# Fitting a nanobody to the tail of a HEPN domain protein

The surface this nanobody covers has two parts. One is a helical patch where charged side chains flank a methionine. The other is the end of a second helix and the C-terminal tail that follows it, offering exposed backbone alongside a hydrophobic isoleucine and leucine. Both belong to the target, the pEK499-p136 HEPN domain-containing protein from Paenibacillus.

Target sequence: MFNLLGEEEHKSIENELIRRHRILFSKYFNQDDELDMFIDRNLDTSKDNIQRRTINNVQRLVALADEMILVKPGKWDLAIFFFLSCVESIYTLNRSRLKKQEMIIDFFEKYVTDEEQDSIAKSIMIADESIPYDYKITRERFSLLLTSIRNQVAHEGVYWNLYFIQEESEERTPIMNSFLAKSDKNSPARKIIFTNKMKFSELRDIFIKGFIRFITQHESINSLNQ

Starting nanobody (VHH): QVQLQESGGGLVQPGGSLTLSCAASGYTSSIFAMGWFRQAPGKENEGVAAINRNNGETTYADSVKGRFTISRDNAKDTVYLRMNSLKPEDTAIYYCASVSGPRVSIKNVKYWGQGTQVTVSS

Modelled complex:
Amino acid sequence: MFNLLGEEEHKSIENELIRRHRILFSKYFNQDDELDMFIDRNLDTSKDNIQRRTINNVQRLVALADEMILVKPGKWDLAIFFFLSCVESIYTLNRSRLKKQEMIIDFFEKYVTDEEQDSIAKSIMIADESIPYDYKITRERFSLLLTSIRNQVAHEGVYWNLYFIQEESEERTPIMNSFLAKSDKNSPARKIIFTNKMKFSELRDIFIKGFIRFITQHESINSLNQ
Amino acid sequence: QVQLQESGGGLVQPGGSLTLSCAASGYTSSIFAMGWFRQAPGKENEGVAAINRNNGETTYADSVKGRFTISRDNAKDTVYLRMNSLKPEDTAIYYCASVSGPRVSIKNVKYWGQGTQVTVSS
Repeated sequence: MFNLLGEEEHKSIENELIRRHRILFSKYFNQDDELDMFIDRNLDTSKDNIQRRTINNVQRLVALADEMILVKPGKWDLAIFFFLSCVESIYTLNRSRLKKQEMIIDFFEKYVTDEEQDSIAKSIMIADESIPYDYKITRERFSLLLTSIRNQVAHEGVYWNLYFIQEESEERTPIMNSFLAKSDKNSPARKIIFTNKMKFSELRDIFIKGFIRFITQHESINSLNQ
Repeated sequence: QVQLQESGGGLVQPGGSLTLSCAASGYTSSIFAMGWFRQAPGKENEGVAAINRNNGETTYADSVKGRFTISRDNAKDTVYLRMNSLKPEDTAIYYCASVSGPRVSIKNVKYWGQGTQVTVSS
């Protein structure tokens, strides 16, 4: 149906797709040939378009997150909205039967490395003032934090909960979204406020690397002897 | 640059079993899938089995389904082809191959091994 375009128009559209993917992914590959092979094999699927739609969704939704930050500087919750939408979309495209929150948790469990999680845990810490105990930000807890921020964007129109530093010398910023947590089963739940000392670029890199790992894990052999 | 080293070929009676190994070295991060092709005397080279390096997905030629099993050990960058219920028709030189994309065919093989002979004869 959509093959009514001439050969020259089809090549122009494909070249533009390749260019958009190169812009997004090039930072994360040490060798240009690895980058080109990654893009080519995921865009070059003749029978099953799930892989092509997956990589395209990543490129499109991350680009929208970037554009939103240009339109609304400093409103990082809006970028988080698109990143979590991206996780949900690629899981759904690849026929996950997980519920939406489970998709986010699974993404951080499978596609975020221990080193990346350690970096998150060093950057996202309990504010000192209300509950002085050791409450570490785990993959699950971070997933829930981000989901809570996304839900306030989606359901309440609130997008001023999460701020990122621009320079290493800057002070931690409070995350305006709080959790209720218990120190043990016999204690009442207490309000937990987190602080953030991460740059947005660090979180963006973690997400994009995770998306690359997701794409790579879901690649198919399309044919044998064809 | 990737180097592929096969081992495990030999002579076996019909109904017997044999396991081939292929160790990859060098720039193995460029490998999308590894697999086996075979060429019998007077016949064209054909793909037998392949395995995705990253997720372990496998595919097989119809002629070997149910009899052959491809597997991997990523810690050693090695793939294995376990061949059971061997038939005289399985007699061929078996070549390890690697591809950098999702189409596993002769035209798309980037690196070949040297080949190992499998002979099924009574």

Residues are numbered sequentially along each chain, without an antibody numbering scheme. All structures and binding outcomes here are computed, and none has been checked by experiment. Each mutant is made from the running best and compared with it.

In the starting model, the binder's CDR1 loop reaches the helical patch, CDR2 meets the start of the tail, and CDR3 runs along the tail, backbone to backbone.

## The tail and the CDR1 rim

The first mutant combines Thr59Gln and Val104Leu, and predicted binding is much weakened relative to the starting design. The binder's Thr59 rests against target Ile221 and Leu224. Its Val104 also touches Leu224, while exchanging backbone hydrogen bonds with target Ser223 and Asn225. The mutant cannot be placed reliably on the target. Longer side chains may crowd the tail, though either mutation could be responsible.

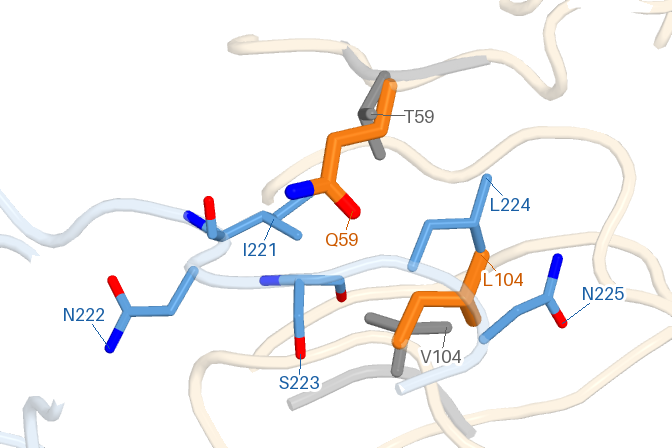
Val104Leu and Thr59Gln laid onto the earlier pose beside target Ile221 through Asn225, with old side chains in gray, new ones in orange and target residues in blue. Throughout, dashed lines are the polar contacts of just the one model drawn; the text follows the consensus of the predictions, so the two can differ.

Next comes Tyr27Leu in CDR1, and the predicted verdict is beneficial. The tyrosine lies against target Glu34 and hydrogen bonds to it, whereas the leucine makes no lasting contact with the target. Binder Ala33 also loses touch with target Ile221. These losses do not explain the gain, but they suggest the tyrosine's hydrogen bond is dispensable. Leu27 is carried forward.

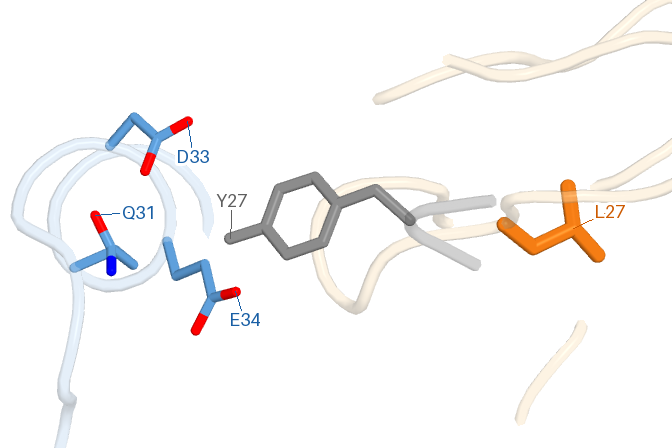
Tyr27Leu beside target Gln31, Asp33 and Glu34.

Between the running best and the Val104Ile mutant, the better predicted binder is the running best, by far. Valine sits against target Leu224 with its backbone paired to the tail, but isoleucine yields no dependable binding mode. Both are hydrophobic and branched at the beta carbon, and they differ by just one methylene group, so space here appears to be very tight.

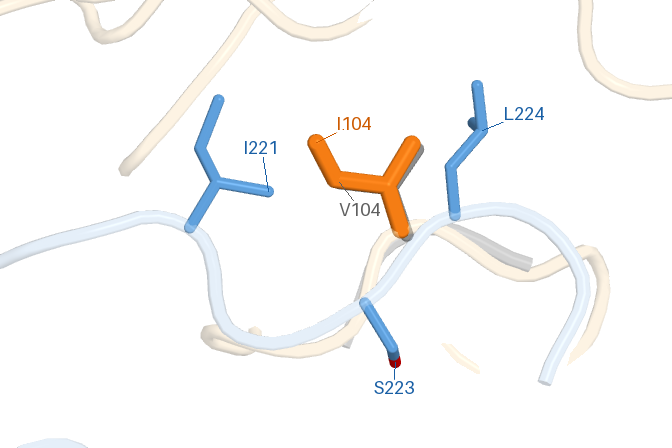
Val104Ile laid onto the earlier pose, with target Ile221, Ser223 and Leu224.

## Where the helical patch meets the tail

For Ser30Leu with Pro102Ala, the prediction is sharply weakened binding. In the running best, binder Ser30 touches target Met37, while binder Pro102 lies against target Arg41 and Asn222 and shares a backbone hydrogen bond with the latter. The mutant has no trustworthy pose. It adds bulk in CDR1 and removes a rigid ring from CDR3, and this comparison cannot separate those effects.

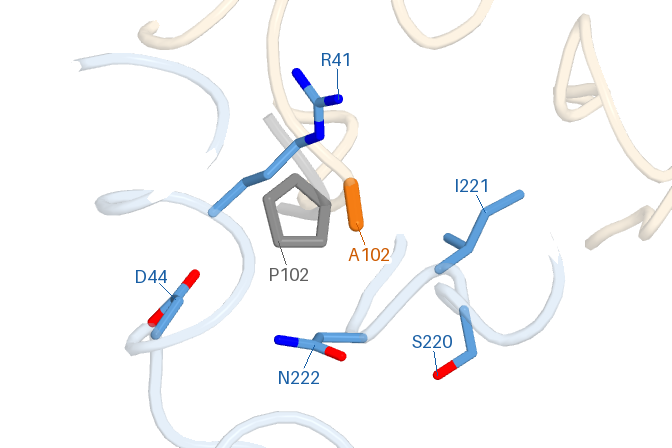
Pro102Ala laid onto the earlier pose, near target Arg41, Asp44 and Asn222.

Pairing Glu57Asp with Val104Thr is predicted to be strongly detrimental. Binder Glu57 leans on target Ser220 and hydrogen bonds to the backbone of Ile221, while binder Val104 holds the tail farther along. No reliable complex emerges for the mutant. Threonine has nearly the shape of valine but would bring a hydroxyl next to hydrophobic target Leu224. That is a plausible cost, although the shorter acid at 57 may contribute.

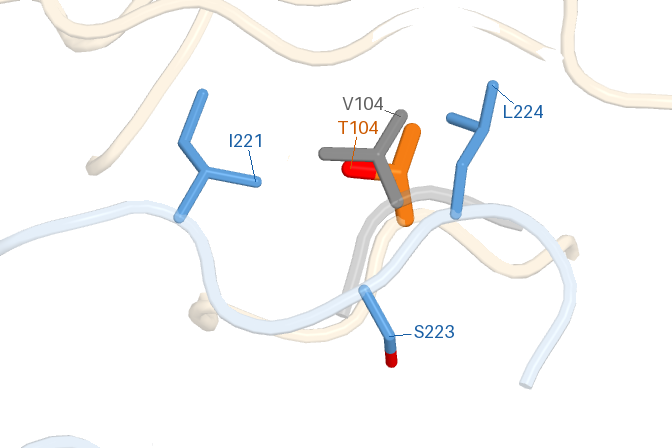
Val104Thr with target Ile221, Ser223 and Leu224.

Set the running best against a mutant carrying Thr59Ala and Pro102Ala, and the better predicted binder is the mutant. Binder Ala59 stays against target Ile221 but lets go of Leu224. Binder Ala102 preserves the proline's contacts, including the backbone hydrogen bond, and also reaches target Asp44. Elsewhere, binder Ser30 gains contact with target Glu34 and a backbone hydrogen bond to Arg41, binder Ser100 meets target Met37, and binder Asn52 stops touching target Ile221.

Smaller side chains may let the loops settle closer to the helical patch, but neither mutation can be credited alone. Both are carried forward. Since Ala102 is accommodated here, Ser30Leu becomes the likelier culprit in the earlier pair.

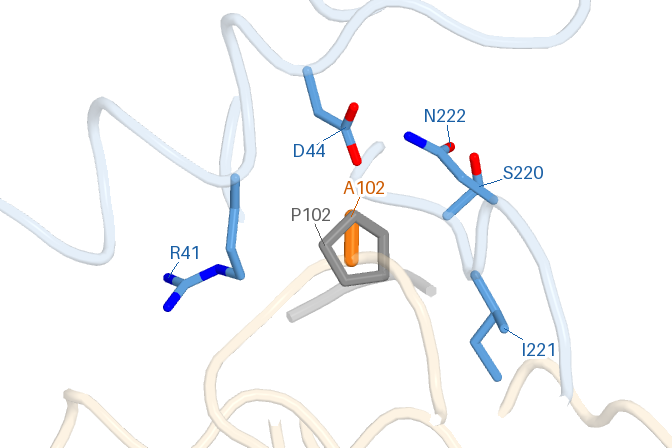
Pro102Ala among target Arg41, Asp44 and Ser220 through Asn222.

## Along the tail's backbone

With Glu57Asp alone, modelled binding is weakened relative to the new running best. The aspartate still hydrogen bonds to the backbone of target Ile221 but no longer rests on Ser220. Binder Ser100 loses its backbone hydrogen bond to target Arg41, and binder Ala102 parts from target Asp44. In this background, keeping the hydrogen bond with a shorter side chain may shift the whole binder a little.

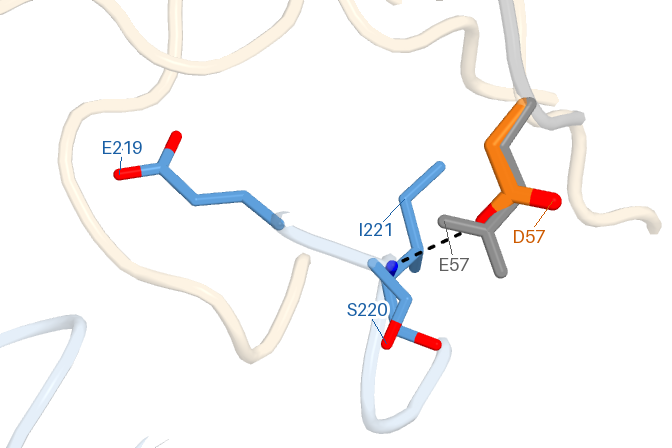
Glu57Asp beside target Glu219, Ser220 and Ile221.

The next mutant joins Phe32Tyr to Asn55Arg, and the computed verdict is heavily detrimental. Binder Phe32 nestles among target Arg41, Glu219, Ser220 and Ile221, and binder Asn55 hydrogen bonds to the backbone of target Gln217 and Glu219. The mutant's placement is too uncertain to read new contacts from. The added hydroxyl may lack room, or the long arginine may be unable to replace a compact amide at the helix end.

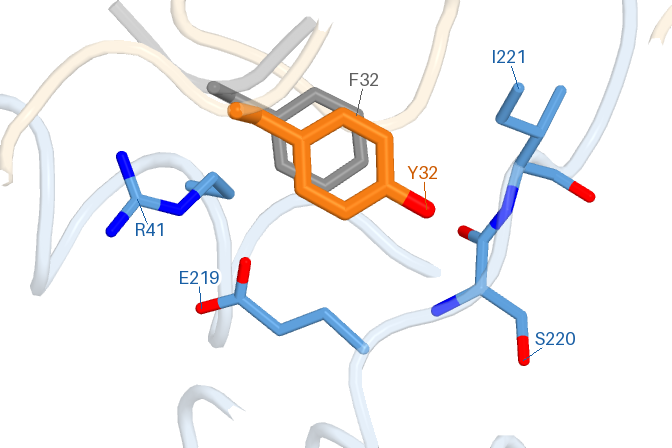
Phe32Tyr among target Arg41, Glu219, Ser220 and Ile221.

Of the running best and the Val104Glu mutant, the running best is expected to bind far better. Valine's fit along the tail gives way to no convincing pose. A charged group is probably a poor neighbor for target Leu224, and glutamate is also longer than valine at a position that already seems cramped.

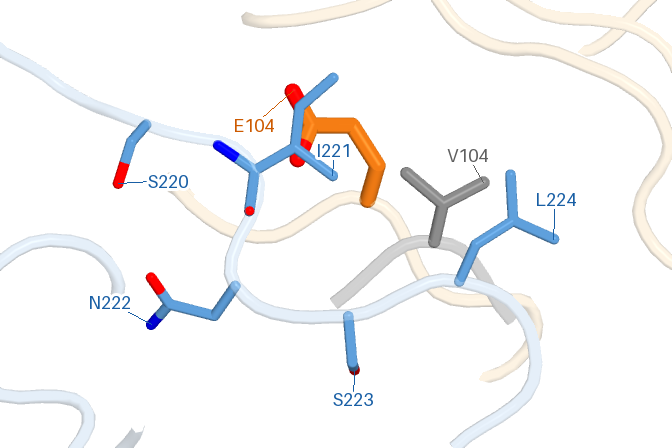
Val104Glu laid onto the earlier pose, along target Ser220 through Leu224.

For Glu57Tyr with Ala59Pro, predicted binding falls steeply. Both original binder residues engage target Ile221, the glutamate by hydrogen bonding and the alanine by packing, and the mutant finds no settled position. A bulky ring may fail to reproduce the glutamate's bond, while proline, which lacks a backbone NH, may distort the binder's strand.

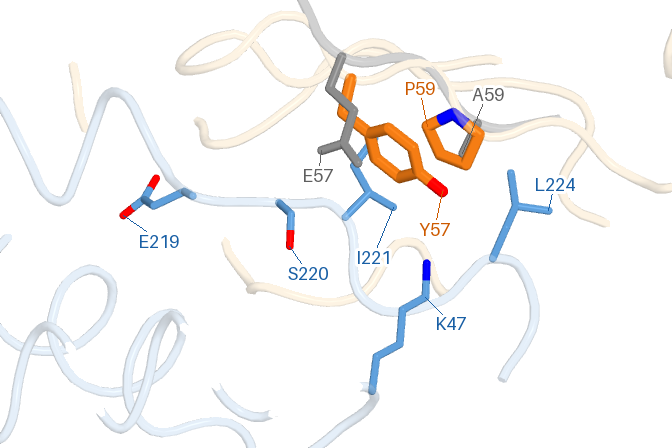
Glu57Tyr and Ala59Pro laid onto the earlier pose, near target Lys47, Ser220, Ile221 and Leu224.

## CDR3 beside target Arg41 and Asp44

Ser29Ala together with Ala102Leu comes out as detrimental in the prediction. Binder residue 29 trades its hydrogen bond to target Glu34 for simple packing. Binder Leu102 keeps target Arg41 and Asn222 and reaches Gln51 and Glu219, but leaves Asp44.

Binder Glu57 gains a hydrogen bond to target Ser220 and packing against Ile221, yet hydrogen bonds disappear between binder Ser100 and target Arg41, and between binder Arg103 and the backbone of target Thr45. The new contacts apparently do not repay the polar ones that are lost.

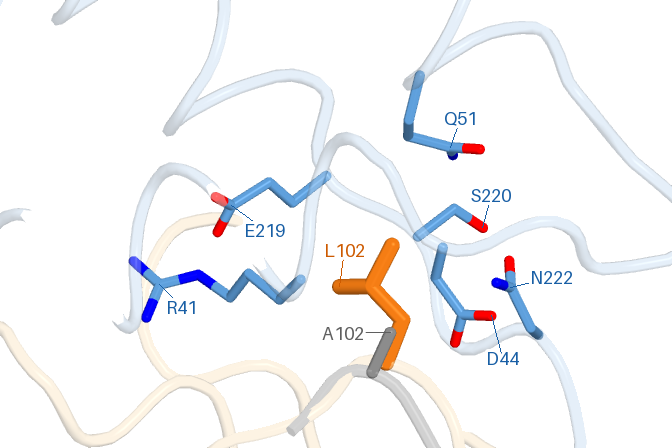
Ala102Leu with target Arg41, Asp44, Gln51, Glu219 and Asn222.

Comparing the running best with a mutant bearing Ala102Glu and Ser105Asp, the prediction favors the running best by a wide margin. Binder Ala102 lies against target Arg41, Asp44 and Asn222, while binder Ser105 only grazes target Gln226. The mutant gives no credible complex. A glutamate could in principle pair with Arg41, but it would also sit near Asp44, so repulsion or crowding may dominate. The part played by Asp105 is unresolved.

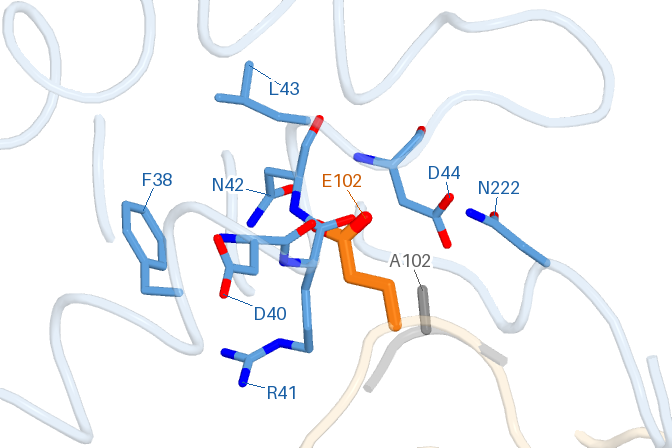
Ala102Glu laid onto the earlier pose, near target Asp40, Arg41, Asp44 and Asn222.

## CDR2 around target Ile221

With Asn52Gly, computed binding is greatly weakened. The binder's asparagine hydrogen bonds to the backbone of target Glu219, and without it the nanobody has no well-defined pose. Glycine removes the amide and makes the loop more flexible, and either effect could account for the loss.

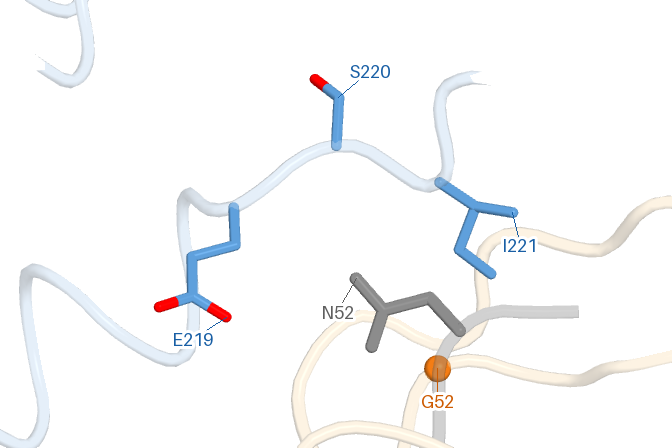
Asn52Gly beside target Glu219, Ser220 and Ile221.

For Ala50Leu plus Ile51Asp, the predicted verdict is severely detrimental. Both original binder residues only brush target Ile221. Leu50 now presses against it, while Asp51 has no persistent target contact. Binder Glu57 gains a hydrogen bond to target Ser220 and packing on Ile221, but binder Ala102 and Arg103 lose their respective contacts with target Asp44 and Thr45.

These shifts seem modest for so large a drop. Residue 51 usually points into a nanobody's core, so a charge there may disturb the support beneath CDR2.

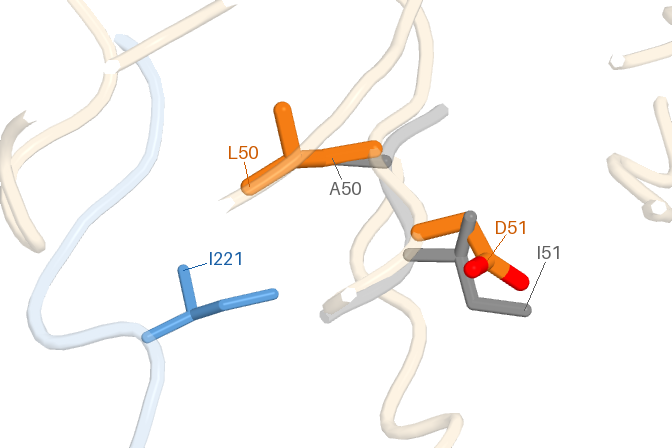
Ala50Leu and Ile51Asp next to target Ile221.

## The edges of the footprint

Between the running best and a mutant with Leu27Asp and Glu57Asp, the better predicted binder is the mutant. Binder Asp57 keeps the hydrogen bond to the backbone of target Ile221 and this time stays against Ser220, while binder Ala59 regains target Leu224. Where Leu27 had no steady partner, Asp27 sits close to the like charge of target Glu34. Binder Ser29 loses its hydrogen bond to that glutamate, and binder Ser30 loses its contacts with target Met37 and Arg41.

The contacts do not readily explain this result. Glu57Asp alone is unfavorable in the same background, so Asp27 makes the difference, on its own or in combination. Perhaps a looser CDR1 lets CDR2 sit better on the tail. Both mutations are carried forward.

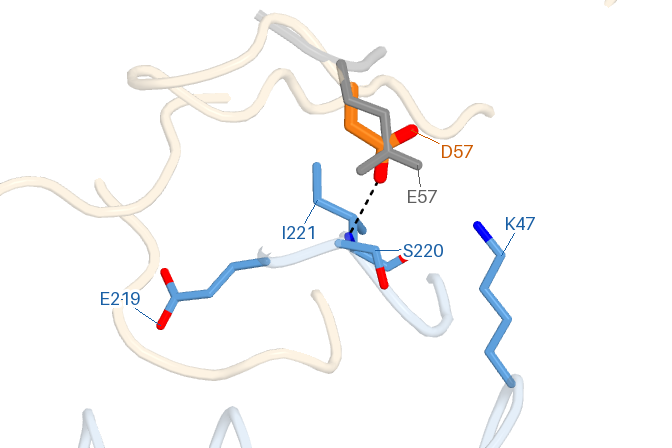
Glu57Asp with target Lys47, Glu219, Ser220 and Ile221.

With Gly101Tyr, predicted binding is essentially unchanged. The binder's glycine scarcely reaches target Met37 and Arg41, whereas the tyrosine lies against Met37 and Asp40. Meanwhile binder Ala59 loses target Leu224, so a gain on the helix may be offset on the tail. The running best keeps its glycine.

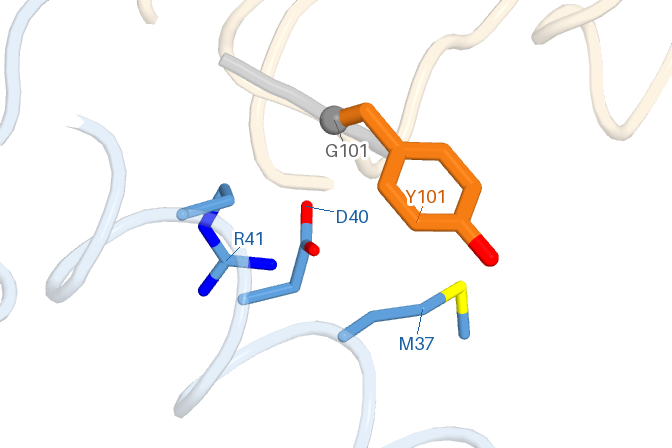
Gly101Tyr beside target Met37, Asp40 and Arg41.

Combining Ile51Met and Asn54Tyr is computed to be highly detrimental. Binder Ile51 makes only glancing contact with target Ile221, and binder Asn54 rests on target Thr216. The mutant cannot be positioned with any assurance. The tyrosine may be too large for the helix end, or the methionine may alter the packing under CDR2.

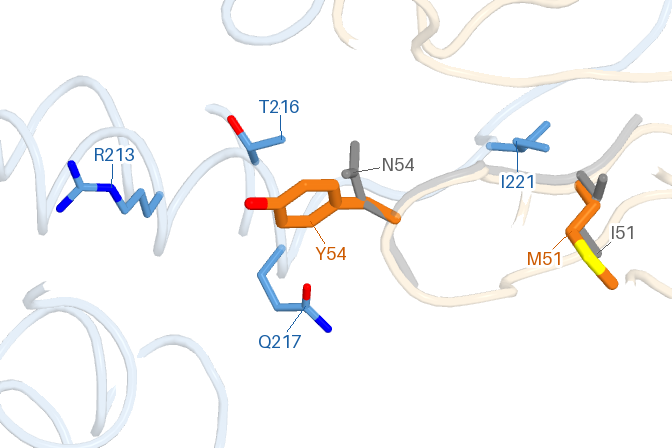
Asn54Tyr and Ile51Met with target Arg213, Thr216, Gln217 and Ile221.

## The whole interface

The best design overall carries Tyr27Asp, Glu57Asp, Thr59Ala and Pro102Ala. It is predicted to bind far better than the starting nanobody, and its interface is modelled with confidence.

Final sequence: QVQLQESGGGLVQPGGSLTLSCAASGDTSSIFAMGWFRQAPGKENEGVAAINRNNGDTAYADSVKGRFTISRDNAKDTVYLRMNSLKPEDTAIYYCASVSGARVSIKNVKYWGQGTQVTVSS

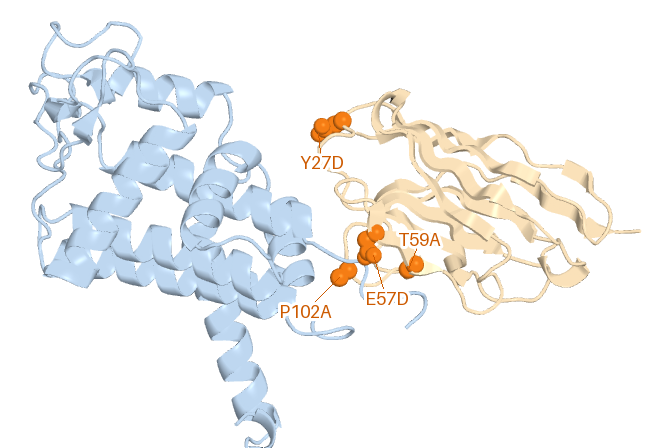
The final complex, with the target in pale blue, the binder in pale orange and side chains that differ from the start as orange spheres.

The predictions favor a binder that follows the target's tail closely with compact side chains. Binder position 104 wants valine, with its backbone paired to target Ser223 and Asn225 and its side chain on Leu224. Position 52 wants its asparagine, bonded to the backbone of target Glu219. Binder Phe32, Asn54 and Asn55 also look worth keeping, though they are changed only in double mutants. An acid at binder 57 holds the backbone of target Ile221, with aspartate favored only alongside Asp27.

Alanines at binder 59 and 102 are favored as a pair. The final model also has salt bridges from binder Arg103 to target Asp44 and from binder Lys110 to target Asp33, plus a backbone hydrogen bond from binder Gly47 to target Asn225, all untested by mutation. There is more freedom facing the helical patch, where binder 27 needs no aromatic ring and 101 tolerates one.

The predictions argue against enlarging or charging binder 104 and against stripping the side chain from 52. With less certainty, they discourage bulk at 30, 50, 54, 55, 57, 59 and 102, and acids at 51, 102 and 105. On this target, preserving the hydrogen bonds along the tail and the fit around Arg41 and Asp44 appears to matter more than adding contacts with larger side chains.